Designing an antibody Fv against a Bacteroides fragilis glycosyltransferase

The target is a glycosyltransferase family 32 protein from Bacteroides fragilis.

Target sequence: MIPKIIHYCWLSKEKQSPFIQGCIRSWRKIMPDYQIICWDVNRFDLNLSPFAKEAYEKRKWAFAADYIRLFALYNYGGVFFDFYVRGFKRFYAFLNH

Starting Fv, with heavy (HC) and light (LC) chains each numbered sequentially: VH: EVQLVQSGPELKKPGASVKVSCKASGYTFTGFPMNWVRQAPGQGLEWMGWIKTGSGKRTYADDFKGRFVFSLDTSVSTAYLQISSLKAEDTAVYYCERDPLPPNWGQGTLVTVSS VL: DIQVTQSPSSLSASVGDRVTITCITSTDDEDKLNWYQQKPGKVPKLLISGAYTLVPGVPSRFSGSGSGTDFTLTISSLQPEDVATYYCLQDLGDLRTFGQGTKVEIK

Backbone model:
């Protein structure tokens, strides 16, 4: 049984845009019984992976998120929603239409 | 399952030091930050800060920058809180807490500072 | 300064009453608010995560609502075992702030 947890990454220190917050609100509306975990650099220790740390330092968020996705799913299960993949807008538009 | 077992109660005089331990079991210790929370008698909860158990990086809340030091011994899956130059107002229960969901709390350690 | 203001500081109600506890934050953080219960002599227990989501095993009479800076914990029908102090927690990742607590008692 898959745990009712939504994981996502937000690795920069910038504020989430209204668009990003709108995506998160839509998840709460569609999946109201799911707990949501944001993986940022405070929650995830980059020193666990030289690969993730190097990717983060080079501002390659998608590559850093690849490692964090595996870590989150291994330790907690659930589903991972990714803002850093190239198809994100297409996937999100599909869920809302 | 996940357990956090803290050291026993401490009775200290002002000016002394104390070191509270929090031994973790049932999970990969270095994968999860450890939080420390204070509760003075009859008072609310105060977040003191956290330590990343993989790197040892520490973050302290403003009121706890100074005499409070977080540390680790990863070989025995244990986090420590050390308080130096103890004052009467440091009398409180100190909790360790593992984040995230669901959080696991240690049983608390009462530190009493009196003349 | 990050502030989390919780009200009331205490309340007394009868078994079966609807109880409402309010938490106001100084920053807009729509998915970072948690609710804890602490019974006398016990460690804190998470009731609600992300403002709304009931933790597995928590009775369904507990619910959370709100958005922006205003959040509410509701107990739809107060039971004797709900005598506790309740805390909201705003979790900003690098800073966590508890409200001052609400002591709930039975009349």
């Amino acid at each position: 049984m898959i745990p009712k947890i939504i994981h996502y990454c937000w690795l920069s220190k910038e504020k989430q845009s209204p668009f990003i917050q709108g995506c998160i609100r839509s998840w709460r509306k569609i999946m109201p019984d799911y707990q949501i975990i944001c993986w940022d650099v405070n929650r995830f220790d980059l020193n666990l992976s030289p690969f993730a740390k190097e990717a983060y330092e080079k501002r390659k968020w998608a590559f850093a998120a690849d490692y964090i996705r595996l870590f989150a799913l291994y330790n907690y299960g659930g589903v991972f929603f990714d803002f850093y993949v190239r198809g994100f807008k297409r996937f999100y538009a599909f869920l809302n239409h | 399952e996940v357990q956090l077992v803290q050291s026993g109660p401490e009775l200290k005089k002002p000016g002394a030091s104390v070191k509270v331990s929090c031994k973790a079991s049932g999970y990969t210790f270095t994968g999860f930050p450890m939080n420390w929370v204070r509760q003075a008698p009859g008072q609310g909860l105060e977040w003191m800060g956290w330590i990343k158990t993989g790197s040892g990086k520490r973050t302290y809340a403003d009121d706890f920058k100074g005499r409070f030091v977080f540390s680790l011994d990863t070989s025995v899956s244990t986090a420590y809180l050390q308080i130096s130059s103890l004052k009467a107002e440091d009398t409180a229960v100190y909790y360790c807490e593992r984040d995230p969901l669901p959080p696991n709390w240690g049983q608390g350690t009462l530190v009493t500072v009196s003349s | 300064d990050i502030q989390v203001t919780q009200s009331p500081s205490s309340l007394s109600a009868s078994v079966g009453d609807r109880v409402t506890i309010t938490c106001i934050t100084s920053t807009d953080d729509e998915d970072k608010l948690n609710w804890y219960q602490q019974k006398p002599g016990k460690v804190p227990k998470l009731l609600i995560s992300g403002a709304y989501t009931l933790v597995p095993g928590v009775p369904s009479r507990f619910s959370g609502s709100g958005s922006g800076t205003d959040f509410t914990l509701t107990i739809s029908s107060l039971q004797p075992e709900d005598v506790a102090t309740y805390y909201c927690l705003q979790d900003l990742g690098d800073l966590r702030t508890f409200g001052q607590g609400t002591k709930v008692e039975i009349k």

All structures and binding effects here are model predictions, and none is an experimental result.

The first candidate is HC G54K, and once it is made, the Fv is predicted to bind more tightly. Glycine offers only a backbone hydrogen bond to target D45. Lysine keeps that bond and lays its side chain against target D45, N47 and L48. The extra contact, and perhaps a positive charge near the aspartate, likely explain the gain. This becomes the parent, the design that further swaps build on.

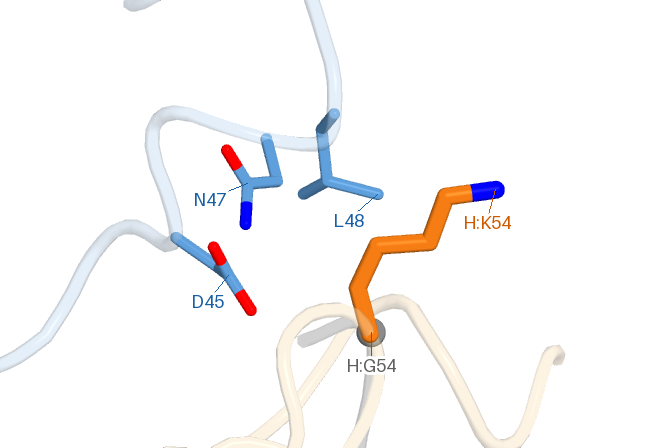
HC G54K beside target D45, N47 and L48, with the old side chain gray, the new one orange and target residues blue. Only one of the repeated predictions is pictured each time, with dashes for its possible hydrogen bonds; some don't hold up in repeat predictions, and the text doesn't count them.

With HC L101M in place, the target is expected to be engaged about as well as by the parent. This CDR-H3 leucine only grazes target Q35 and Y76, while methionine rests against I37. Trading one modest contact for another seems to add little, so leucine stays.

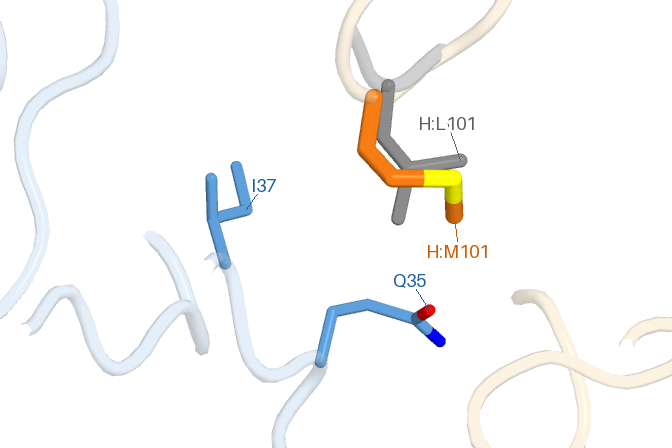
HC L101M with target Q35 and I37.

The predicted affinity of HC F32Y comes out behind the parent's. In CDR-H1, phenylalanine sits against target F71, N75 and Y76, a largely aromatic helical patch. Tyrosine gains a hydrogen bond to N75 and still meets Y76, but loses F71. The polar bond probably cannot repay the lost ring contact, and the swap is dropped.

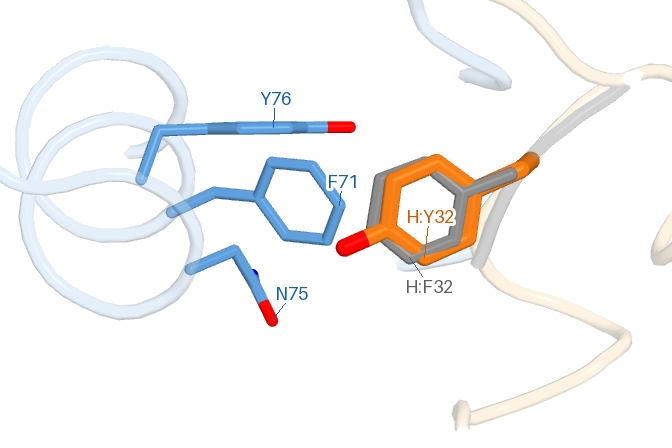
HC F32Y with target F71, N75 and Y76.

For HC W50H, the computed verdict is inconsequential. Tryptophan in CDR-H2 leans on target N42, which the smaller histidine hardly reaches. LC D94 picks up contact with the same asparagine, possibly compensating. The parent keeps tryptophan.

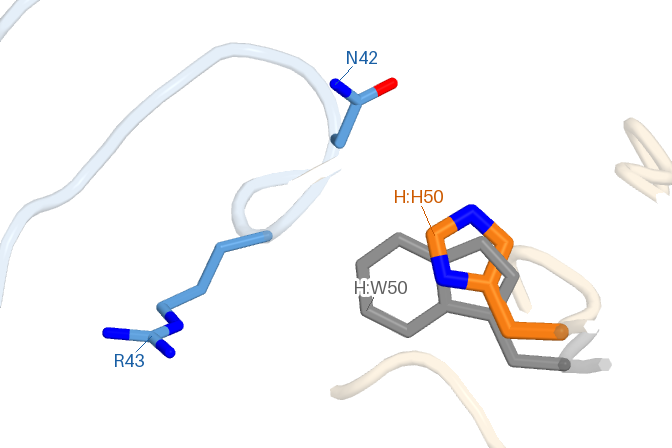
HC W50H with target N42 and R43.

Once HC K52R and LC G93D go in together, the modelled Fv binds more tightly. At HC 52, lysine hydrogen-bonds to the backbone of target V41. Arginine, with more donor groups, instead bonds to both the backbone and side chain of target N42 while staying against D45. LC 93 only skims the target before and after. Elsewhere, LC D28 gains a salt bridge to target K15, and LC D94 meets N42. Neither swap is tested alone, so the credit cannot be divided, and both enter the parent.

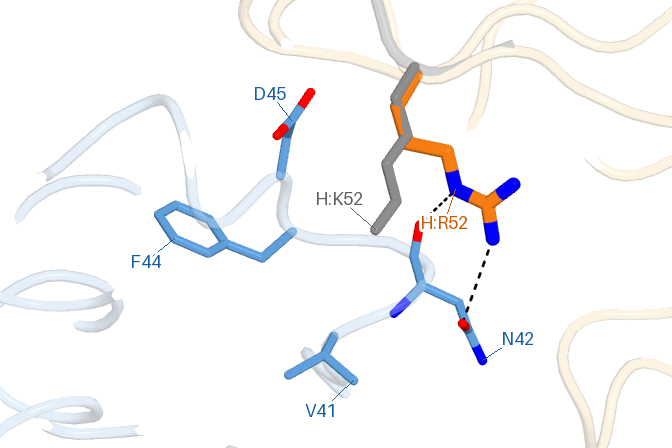
HC K52R with target V41, N42, F44 and D45.

With HC F32Y placed in this new parent, predicted engagement is again worse. Tyrosine once more bonds to target N75 and gives up F71. The HC R98 hydrogen bond to target Y76 and the LC D28 salt bridge also go. Losing F71 in both backgrounds suggests that this spot suits an unsubstituted ring, and phenylalanine stays.

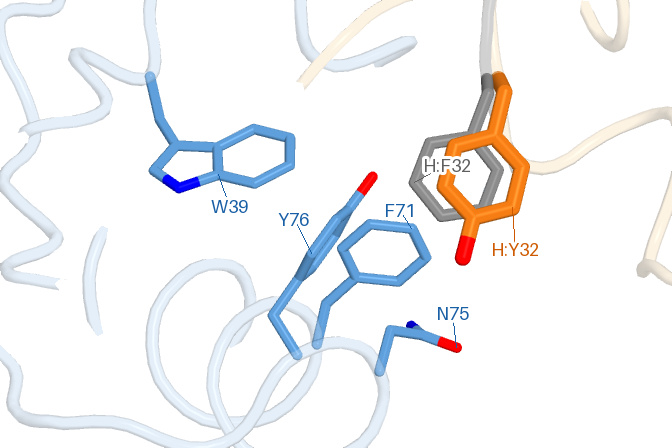
HC F32Y with target W39, F71, N75 and Y76.

Set against the parent, the computed affinity of HC R52N comes out far behind. Arginine bonds to target N42 and lies against D45, whereas the asparagine variant cannot be placed reliably on the target. Lost reach and charge are plausible causes, but there are no trustworthy new contacts to confirm that. Arginine is retained.

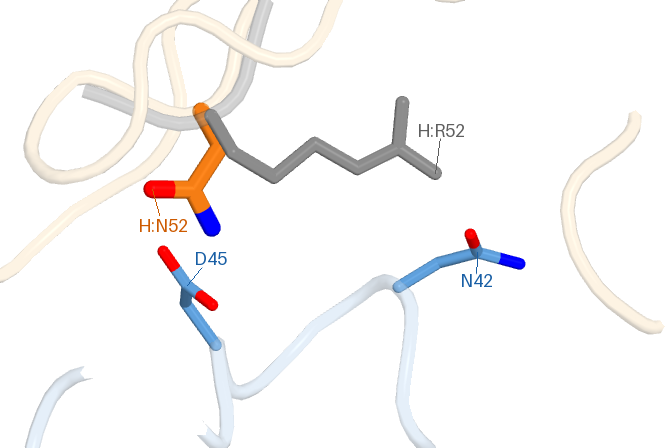
HC R52N with target N42 and D45.

The verdict on LC D28Y is a predicted loss. The CDR-L1 aspartate forms a salt bridge with target K15, while tyrosine finds no stable contact. Nearby, LC E30 loses its hold on target Q16, and LC D31 its salt bridge to target R25. The bulky ring may unsettle this whole acidic stretch, and it is left out.

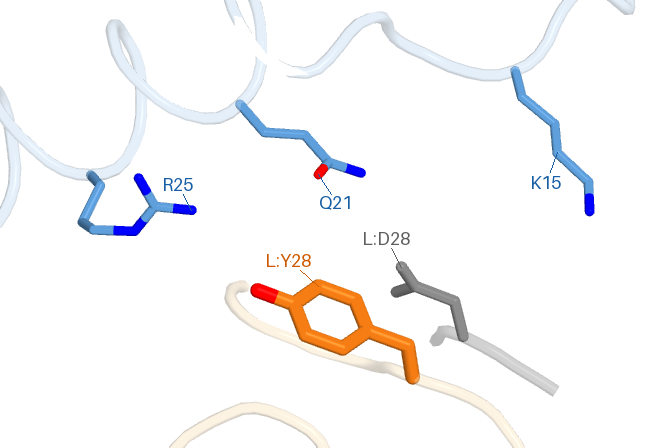
LC D28Y with target K15, Q21 and R25.

Once HC P102R is introduced, the Fv is expected to bind more loosely. The CDR-H3 proline has no lasting target contact. Arginine reaches target Y76 and HC L101 meets I37, but the LC D28 salt bridge disappears. These contacts do not clearly explain the loss; proline may help by holding the loop's shape. The parent is unchanged.

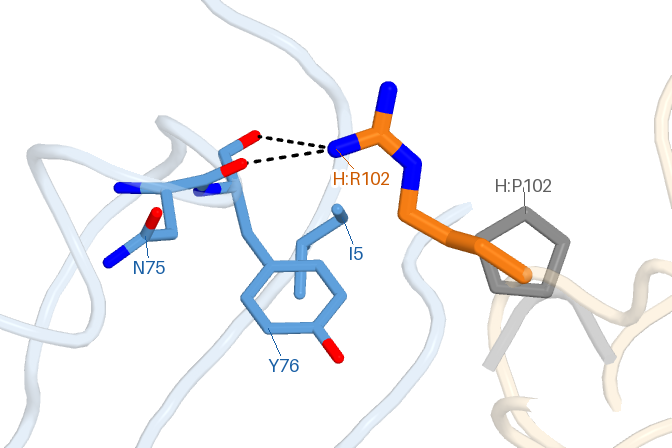
HC P102R with target I5, N75 and Y76.

With HC G31Y in place, the model has the target engaged better than by the parent. Glycine scarcely reaches target L48 and F71, whereas tyrosine lies against both, plus N75. A large ring probably covers nonpolar surface that was going unused. HC P100 also gains a backbone hydrogen bond to target Y76, and HC L101 contacts I37. The gain comes despite losing the LC D28 salt bridge and the HC R52 bond to the target N42 backbone. Tyrosine is carried forward.

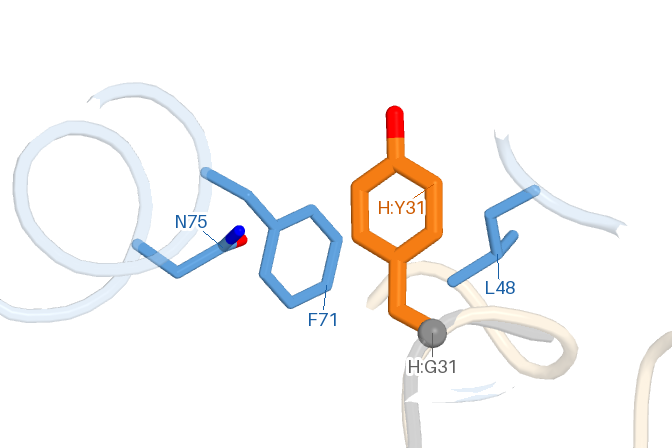
HC G31Y with target L48, F71 and N75.

The predicted affinity of HC R52A falls behind that of the updated parent. Arginine now simply rests against target D45, which alanine can hardly reach. HC F32 also loses target F71, and HC P33 and W50 both lose R43. The long side chain may therefore support its neighbours as well as complement the target's negative charge, and it stays.

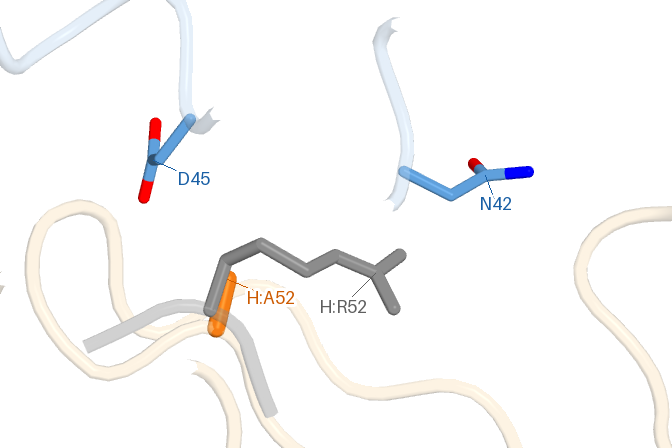
HC R52A with target N42 and D45.

LC E30H is judged neutral for predicted binding. Glutamate hydrogen-bonds to the backbone of target Q16, histidine bonds to Q21 instead, and either touches both glutamines. This looks like an even exchange, so the parent keeps glutamate.

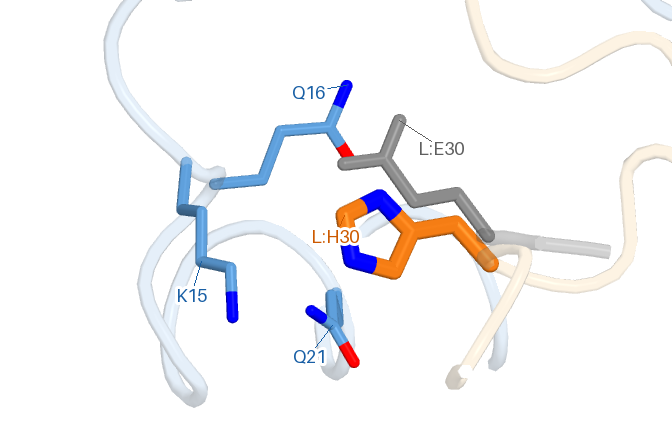
LC E30H with target K15, Q16 and Q21.

Once HC S55L is made, modelled binding is looser. Serine hydrogen-bonds to target D45 through both backbone and hydroxyl, and touches N47. Leucine keeps only the N47 contact, and the neighbouring HC K54 loses its backbone bond to D45 too. HC R52 regains target N42, but HC P33 and W50 lose R43. A small polar residue seems to hold this turn around the aspartate, so serine remains.

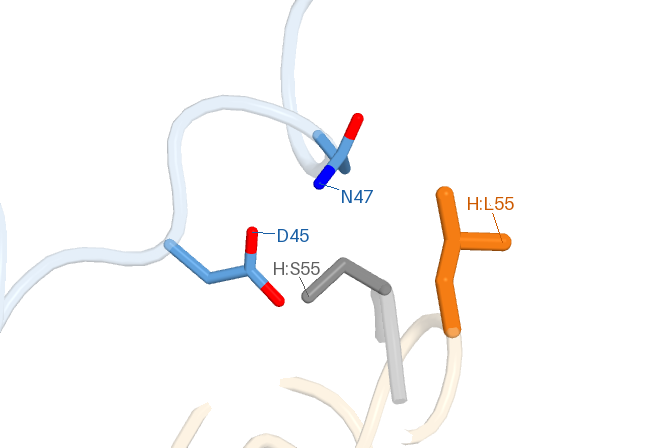
HC S55L with target D45 and N47.

With LC D94E in place, predicted engagement matches the parent's. Both acids lie against target N42 from CDR-L3, so the extra methylene finds nothing new, while HC L101 loses target I37 at no evident cost. Aspartate is kept.

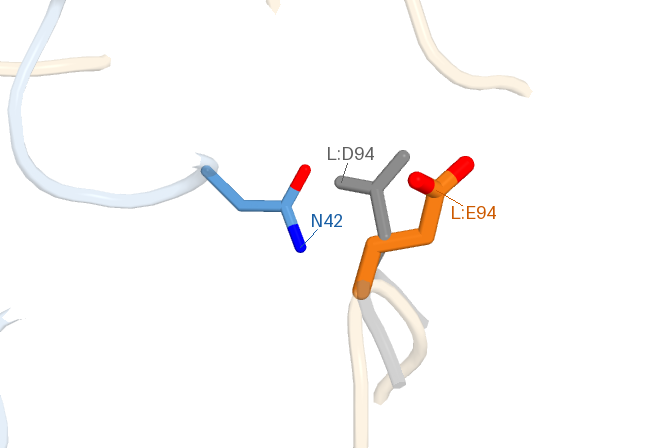
LC D94E with target N42.

The expected affinity of the candidate combining HC Y31M and LC D94N trails the parent's. Methionine keeps target F71 but gives up L48 and N75. The new asparagine stays against target N42 and adds a hydrogen bond to D40. Elsewhere, LC L54 gains a backbone bond to target Q35 and HC L101 loses I37. Losing the ring's broad coverage is a plausible cause, though the pairing leaves either swap open to blame. Neither is kept.

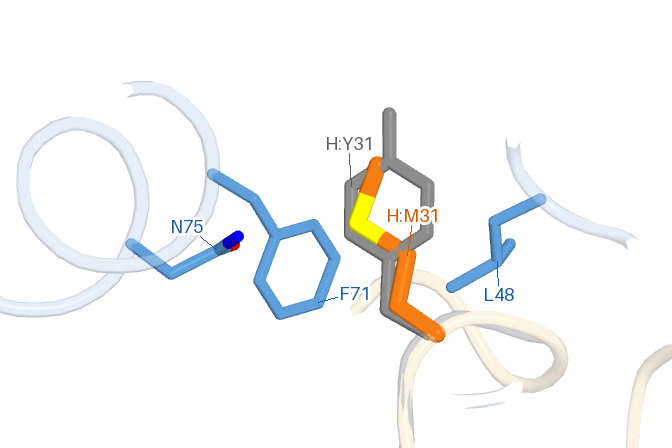
HC Y31M with target L48, F71 and N75.

For LC L92Y, the computed verdict is beneficial. Leucine in CDR-L3 makes no consistent target contact, while the longer, polar tyrosine hydrogen-bonds to target K15. Next door, LC D93 gains a hydrogen bond to target N42. Together these appear to outweigh the lost HC P100 backbone bond to target Y76, and the swap is kept.

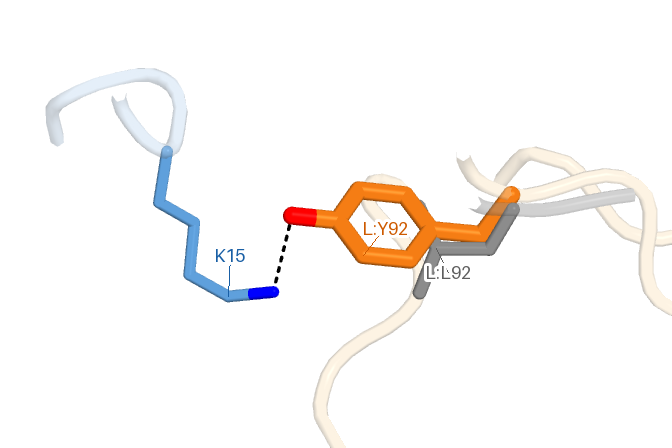
LC L92Y with target K15.

That candidate is the best overall, carrying HC G31Y, K52R and G54K with LC L92Y and G93D. It is predicted to bind far better than the starting Fv, and its interface is modelled with confidence.

Final design: VH: EVQLVQSGPELKKPGASVKVSCKASGYTFTYFPMNWVRQAPGQGLEWMGWIRTKSGKRTYADDFKGRFVFSLDTSVSTAYLQISSLKAEDTAVYYCERDPLPPNWGQGTLVTVSS VL: DIQVTQSPSSLSASVGDRVTITCITSTDDEDKLNWYQQKPGKVPKLLISGAYTLVPGVPSRFSGSGSGTDFTLTISSLQPEDVATYYCLQDYDDLRTFGQGTKVEIK

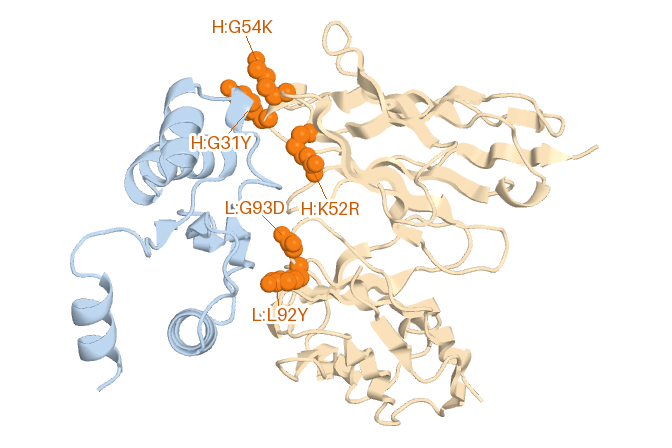
The final complex, with the target pale blue, the binder pale orange and side chains that differ from the start as orange spheres.

Against this target, the predictions favor aromatic rings over target L48, F71, N75 and Y76, specifically tyrosine at HC 31 and phenylalanine at HC 32. Around target D45, they favor long, positive side chains, arginine at HC 52 and lysine at HC 54, beside a small hydrogen-bonding serine at HC 55. On the light chain, they favor aspartate at LC 28 and tyrosine at LC 92 facing target K15. LC D93 bonds to target N42, though its own contribution is not isolated. The final model also pairs HC D99 and LC D91 with target R43, and LC D31 with target R25 and R28, but no swap tests those acids directly.

HC 50, HC 101, LC 30 and LC 94 each tolerate the single swap tried, without predicted gain. The predictions argue against shortening HC R52, adding a hydroxyl to HC F32, putting a bulky residue at HC 55 or LC 28, and replacing HC P102 with arginine. A new contact is worth weighing against whatever it displaces, including the contacts of neighbouring residues.